Mutating a minibinder against a bacterial VOC family protein

A leucine on one of the target's helices stands out at this site, with side chains from several binder strands gathered around it. The target is a bacterial VOC family protein, and the binder is a 92-residue minibinder. All structures and binding outcomes described here come from computation, and none has been measured.

Target sequence: MEIRGLCPLLGVFDMPRSVRFYCDNLGFEIHQRSATYAVEDGVELFHWAWLRRDDAELMLNTAYDEGQRPDLENLMRVAAHQDTTLYLACPDVDGAYEELKAKGVSCEPPQTAWYGMRQLSMRDPDGFGVVLQWRAE

Starting binder: GRQVVIAQLEPGEPRVLLILSSDDDPDVYVWVVDVPGADPDAEDDEIEYLNPKKYRVDKDGKQEEVEATEEELEEALEIIREEIMEELRRLR

Co-folded model of the target and the binder:
Amino acid sequence: MEIRGLCPLLGVFDMPRSVRFYCDNLGFEIHQRSATYAVEDGVELFHWAWLRRDDAELMLNTAYDEGQRPDLENLMRVAAHQDTTLYLACPDVDGAYEELKAKGVSCEPPQTAWYGMRQLSMRDPDGFGVVLQWRAE
Amino acid sequence: GRQVVIAQLEPGEPRVLLILSSDDDPDVYVWVVDVPGADPDAEDDEIEYLNPKKYRVDKDGKQEEVEATEEELEEALEIIREEIMEELRRLR
């Protein structure tokens, strides 16, 4: 059996918000997405996106019932997302920290884990963990 | 028990959830507070706690905003402040 990659699908409350986090902050690009179903304040709304940067991939899907996004996100779902963390291979973790700090992204300063990985940790808009890491030496 | 959850909505705009539960109550209570400007360099008096809202989540997952007393608000913000300051101390 050969497996040649991983592409998680994250359930998100607000697609534009998540796209800004992964694309504007983390430099992913939309490779494919679903059709626009509405435009609000000049922003196209769609339910699904496939994001890529270099070898990294993820998908976003709106996580609510058909029809309309509710006014209030599911708070217990946001809390539960803390059990899921994406680890992204990033050769220059300290440089990434300076770049994200300049953008105003809240993230912990890089730390070296006991198992030899330099790590930069943050949370996405829906509470999913995101860690940029590389071998410390 | 209690649990504090952080989510980053936009750069410099973390949102904090304080989840409160009890064995004696089937409902779960969640405070949602915006904490703009919380960063590793912020002093305790520079951090604002904005738009606090309290929600009740029943055992079926239905959630609704509920009113809170001034005492309940003060207690919730104190817990959140302690957790935010603990996080900022780790980052410095």

That leucine is the target's Leu75. Elsewhere in the site, the target offers a loop from Gly104 to Pro109 and a pair of positive side chains, Arg17 and Arg20. Every mutation is in the binder, and each variant is compared with the reference, the best design up to that point. Only a predicted gain is carried forward.

The first variant changes glutamine 3 to threonine on the first strand, where the glutamine hydrogen bonds to the target's Gln82. It is predicted to bind worse. Thr3 makes no lasting contact, probably because it is too short to reach, and the same strand loses contacts with the target's Asp124 and Pro125.

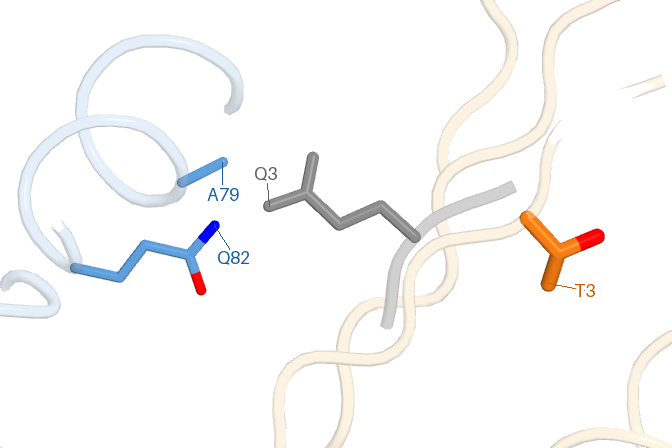
Glutamine 3 to threonine, with the old side chain in gray, the new one in orange, and target residues Ala79 and Gln82 in blue. Each close-up shows one of several predicted models, with close polar atoms joined by dashes; the discussion ignores those that don't recur across predictions.

On the fourth strand, tyrosine 55 to leucine replaces a ring that lies against the target's Leu72 and Leu75. The result is a large predicted loss, and the binder can no longer be placed reliably on the target. Leucine is also hydrophobic, so the ring's breadth and reach may be what this patch needs.

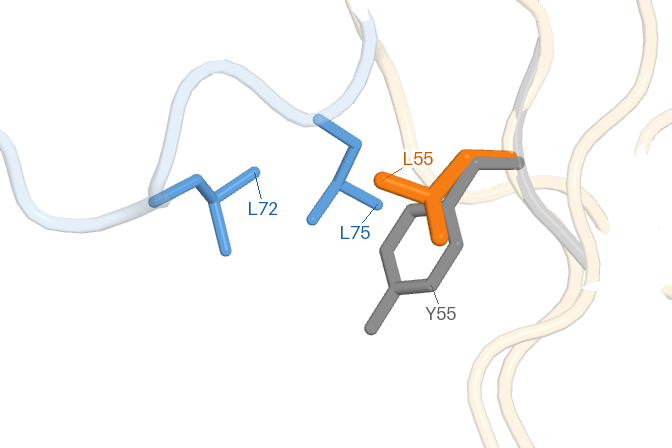
Tyrosine 55 to leucine, beside target Leu72 and Leu75.

Proline 14 to tyrosine alters a second-strand residue that only grazes the target's Ser106. This variant is predicted to bind better and becomes the reference. Tyr14 rests against Ser106 and hydrogen bonds to it, while the binder's Arg90 and Leu91 gain contacts on the same loop and Val28 meets the target's Met76. The longer, polar side chain seems to span a gap that proline leaves open.

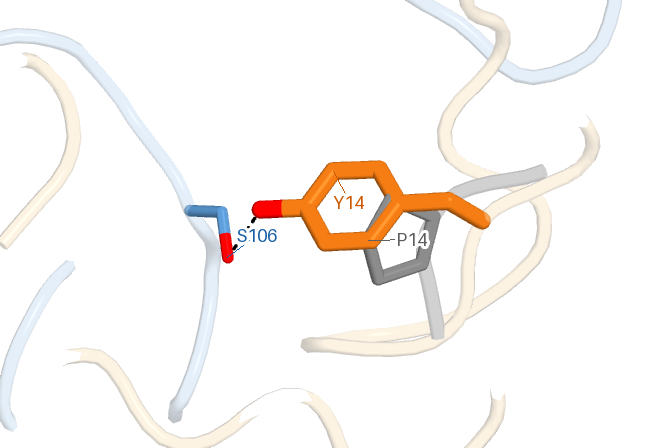
Proline 14 to tyrosine, beside target Ser106.

Back on the first strand comes glutamine 8 to arginine. The glutamine lies against the target's Ser106, hydrogen bonds to its backbone, and shares a main-chain hydrogen bond with Asp124. The variant is predicted to bind much more weakly. Arg8 keeps only the bond to the Ser106 backbone, and the binder's Arg15 now sits near the target's Arg17. A poorer fit and repulsion between positive charges may both contribute.

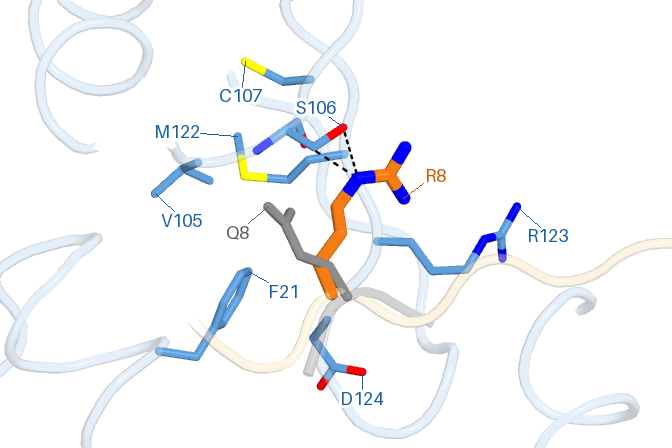
Glutamine 8 to arginine, among target residues including Ser106, Arg123 and Asp124.

The next variant combines glutamine 63 to isoleucine, leucine 91 to glutamate and arginine 92 to isoleucine. Gln63, on the fifth strand, touches the target's Leu75 and hydrogen bonds to the backbone of Glu73 and Leu75. Leu91, on the helix, covers target residues Ser106 to Glu108, and the terminal Arg92 brushes the target's Tyr97, Lys101 and Pro109. The predicted loss is large, with no dependable model of the complex. Isoleucine cannot replace the amide's hydrogen bonds, and glutamate would bring negative charge near Glu108, but the effects cannot be separated here.

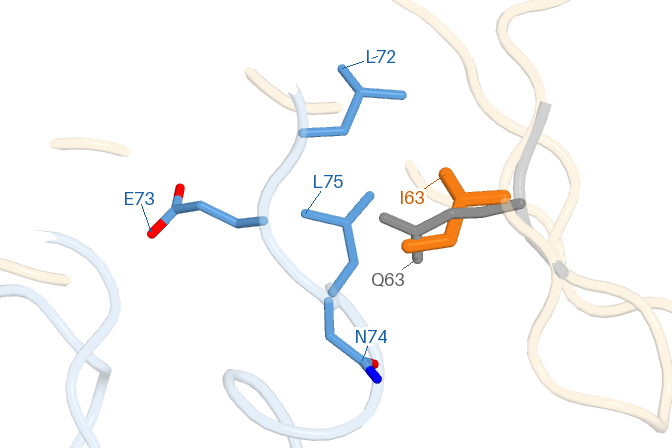
Glutamine 63 to isoleucine, with target Leu72, Glu73, Asn74 and Leu75.

Another combination changes proline 11 to methionine, leucine 17 to isoleucine and leucine 91 to valine. Pro11, in a loop, touches the target's Gly104 and Val105; Leu17, on the second strand, touches its Leu75 and Val78; and Leu91 covers its Ser106 to Glu108. This variant is predicted to bind far worse. Met11 adds a contact with the target's Lys103, but Ile17 leaves Leu75, Val91 reaches only Pro109, and Gln8 shifts its contacts. Side chains that branch close to the backbone may fit these leucine sites poorly, though no single mutation can be blamed.

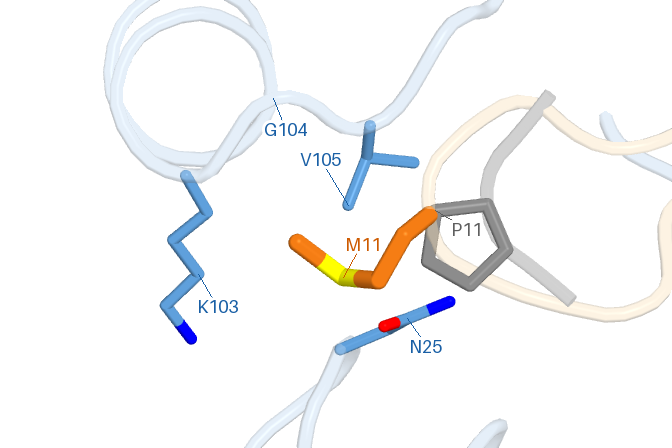
Proline 11 to methionine, with target Asn25, Lys103, Gly104 and Val105.

On the helix, arginine 90 to tyrosine replaces a side chain that leans on the target's Glu108. Predicted binding is about the same, so Arg90 stays. The tyrosine only skims the target's Ser106, Cys107 and Pro109, which suggests that the arginine's contact contributes little in this reference.

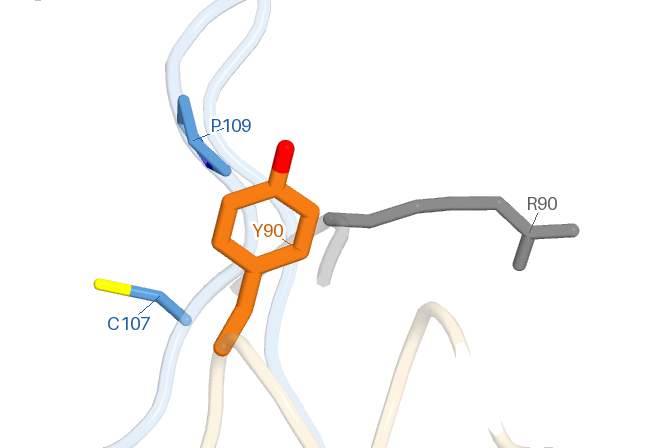
Arginine 90 to tyrosine near target Cys107 and Pro109, with the old binder laid onto the new pose.

Glutamine 8 to tyrosine again replaces the residue that engages the target's Ser106 and Asp124. This gives a predicted loss. The ring trades those partners for packing against the target's Phe21 and Pro125 and a hydrogen bond to Asn25, and the binder's Arg15 again approaches the target's Arg17. The new contacts may partly make up for leaving Ser106, since the loss is smaller than with arginine.

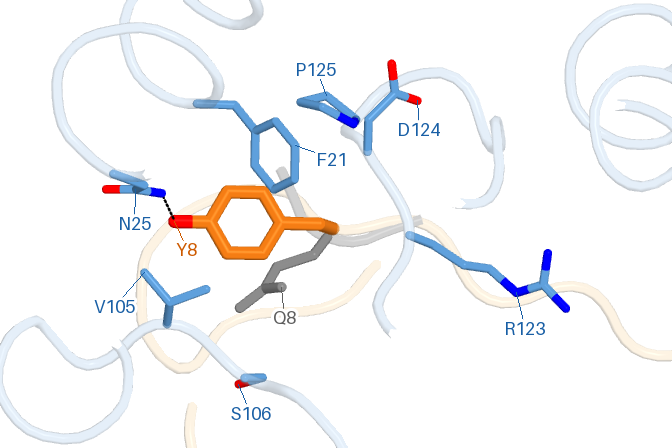
Glutamine 8 to tyrosine, among target residues including Phe21, Asn25, Ser106 and Pro125.

Glutamine 63 to leucine changes, on its own, the residue bonded to the backbone of the target's Glu73 and Leu75. The variant is predicted to bind far more weakly, and its position on the target becomes uncertain. Leucine is similar in size but has no polar group to satisfy exposed backbone. The amide is therefore likely to matter, which also fits the earlier variant carrying isoleucine here.

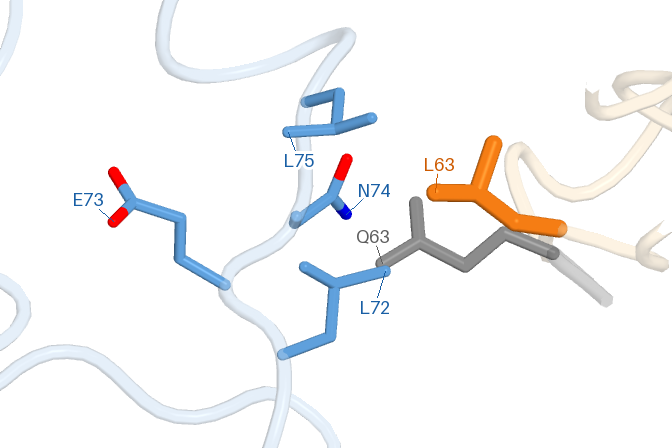
Glutamine 63 to leucine, with target Leu72 through Leu75.

Alanine 7 to arginine lengthens a first-strand residue that touches the target's Pro125. A predicted gain follows, and the mutation joins the reference. Arg7 forms a salt bridge with the target's Glu73, lies along Val78 and Gly127, and hydrogen bonds to the Pro125 backbone. The binder's Glu10 also pairs with the target's Arg17. Arginine uses both its aliphatic stem and its charged tip, and these additions apparently outweigh the loss of main-chain bonds to the target's Asp124 and Gly104.

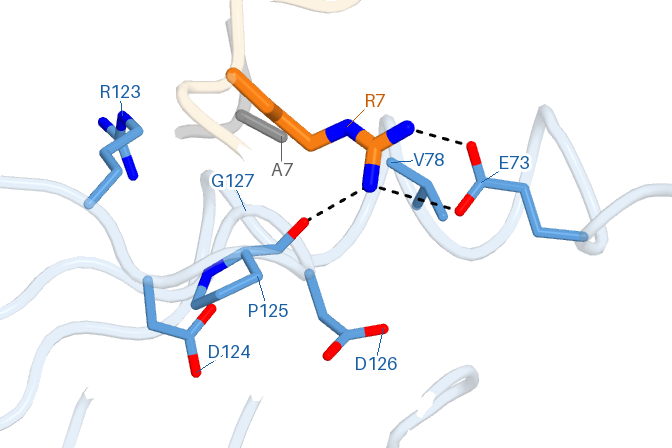
Alanine 7 to arginine, among target residues including Glu73, Val78, Pro125 and Gly127.

Glutamine 8 to arginine recurs in this new reference, where the glutamine packs against the target's Val105 and Ser106 and hydrogen bonds to Ser106. The predicted loss is large. Arg8 touches Ser106 without bonding to it, while the target's Arg17 loses its salt bridge to Glu10 and has the binder's Arg7 close by. Of the residues tried here, only glutamine both packs against Ser106 and bonds to it, which may explain its advantage.

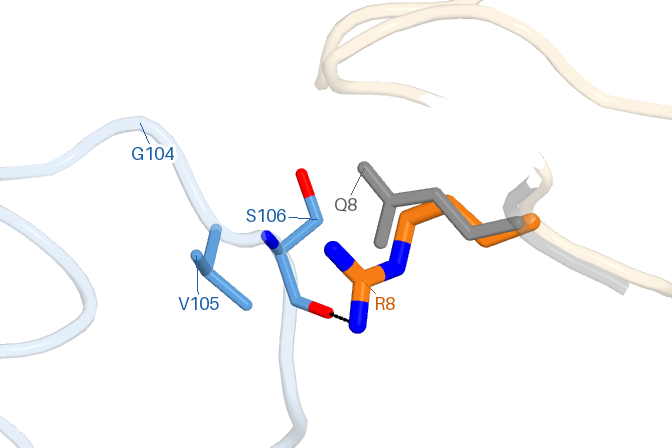
Glutamine 8 to arginine, with target Gly104, Val105 and Ser106.

Asparagine 51 to proline in a loop, isoleucine 84 to phenylalanine in the helix and arginine 92 to glutamine at the terminus arrive together. Asn51 and Ile84 have no persistent target contact, and Arg92 just brushes the target's Pro109. The variant is predicted to bind more tightly, and all three mutations are kept. Pro51 and Phe84 also lack steady contacts, and Gln92 only grazes the target's Tyr97 and Pro109. The contacts do not explain the gain, and no one mutation can be credited.

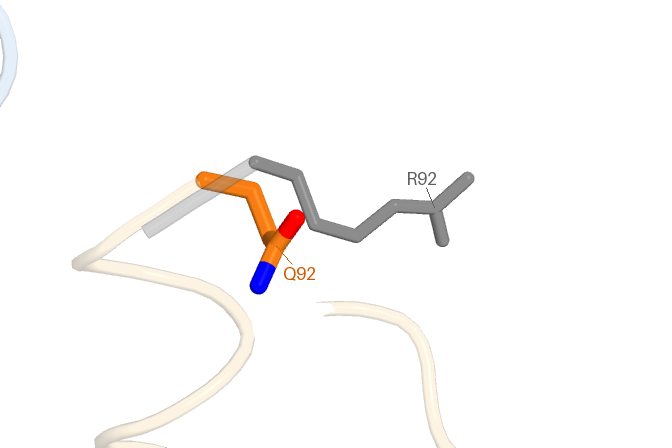
Arginine 92 to glutamine, with no target residue near enough to draw.

On the third strand, valine 28 to threonine puts a hydroxyl on a side chain that touches the target's Met76. Predicted binding is essentially unchanged, and valine stays. Threonine keeps the contact, probably because the two have nearly the same shape.

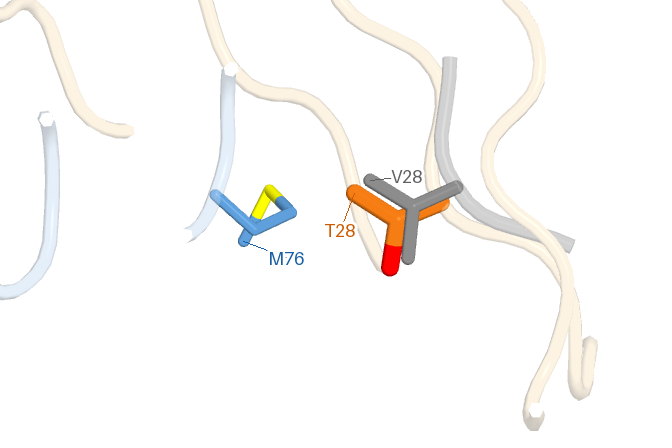
Valine 28 to threonine, beside target Met76.

Tyrosine 14 to leucine replaces the second-strand residue that hydrogen bonds to the target's Ser106. This variant is predicted to bind much worse. Leu14 scarcely reaches the serine, and the binder's Glu13 loses its salt bridge with the target's Arg17. As with proline here, the likely shortcoming is a lack of reach and of a polar tip.

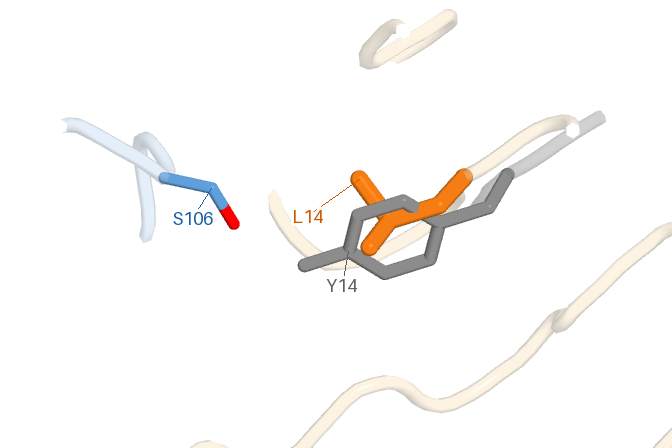
Tyrosine 14 to leucine, beside target Ser106.

Leucine 91 to methionine changes the helix residue covering the target's Ser106, Cys107 and Glu108. There is no clear predicted gain or loss, so leucine remains. Methionine still lies against Ser106 and Cys107, which suggests that a flexible hydrophobic side chain of similar size is enough.

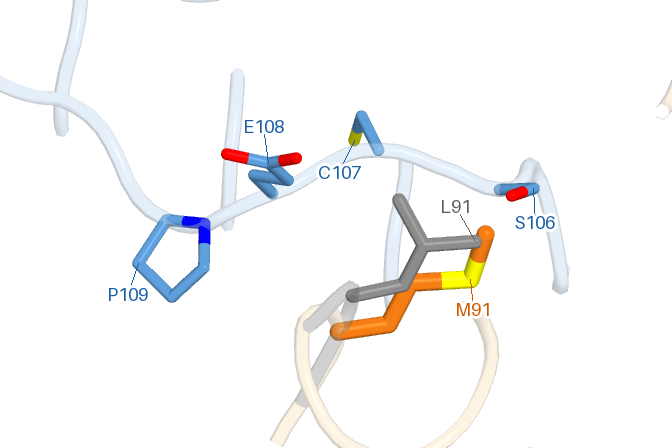
Leucine 91 to methionine, with target Ser106 through Pro109.

Proline 11 to glutamine alters the loop residue resting on the target's Gly104. The variant is predicted to bind about as well as the reference and is not carried forward. Gln11 keeps that contact, so the position appears tolerant. The binder's Glu10 and Glu13 lose their salt bridges to the target's Arg17, hinting that these pairings are not decisive.

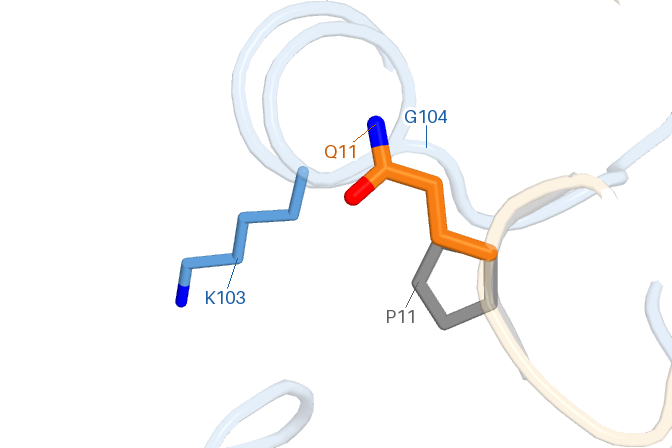
Proline 11 to glutamine, with target Lys103 and Gly104.

The best design overall carries alanine 7 to arginine, proline 14 to tyrosine, asparagine 51 to proline, isoleucine 84 to phenylalanine and arginine 92 to glutamine. It is predicted to bind far better than the starting binder, and its interface is modelled with confidence.

Final binder: GRQVVIRQLEPGEYRVLLILSSDDDPDVYVWVVDVPGADPDAEDDEIEYLPPKKYRVDKDGKQEEVEATEEELEEALEIIREEFMEELRRLQ

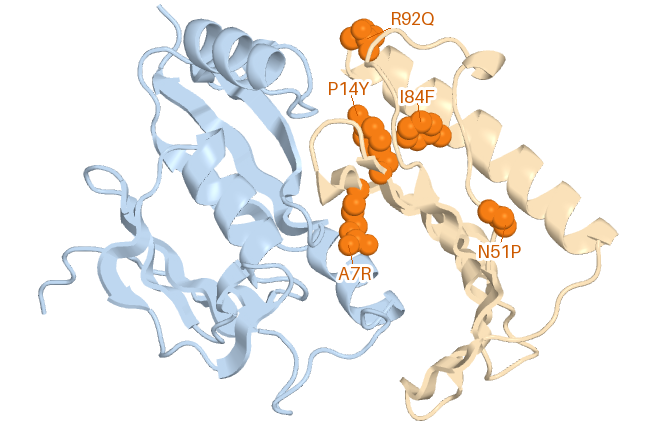
The whole final complex, with the target in pale blue, the binder in pale orange, and side chains that differ from the start as orange spheres.

Against this target, the predictions favor a hydrophobic sheet face over Leu75 and Met76, supported by well-placed polar groups. Around Leu75, they favor the binder's aromatic Tyr55 for packing and the amide of Gln63 for bonding to the target's backbone. At the target's Ser106, they favor glutamine at binder position 8, tyrosine at 14, and leucine or methionine at 91. Position 7 suits a long, positive side chain that reaches the target's Glu73, while positions 11, 28 and 90 each tolerate the single mutation tried. The changes to avoid are aliphatic replacements at 14, 55 or 63, shortening Gln3, and larger residues at 8, especially arginine.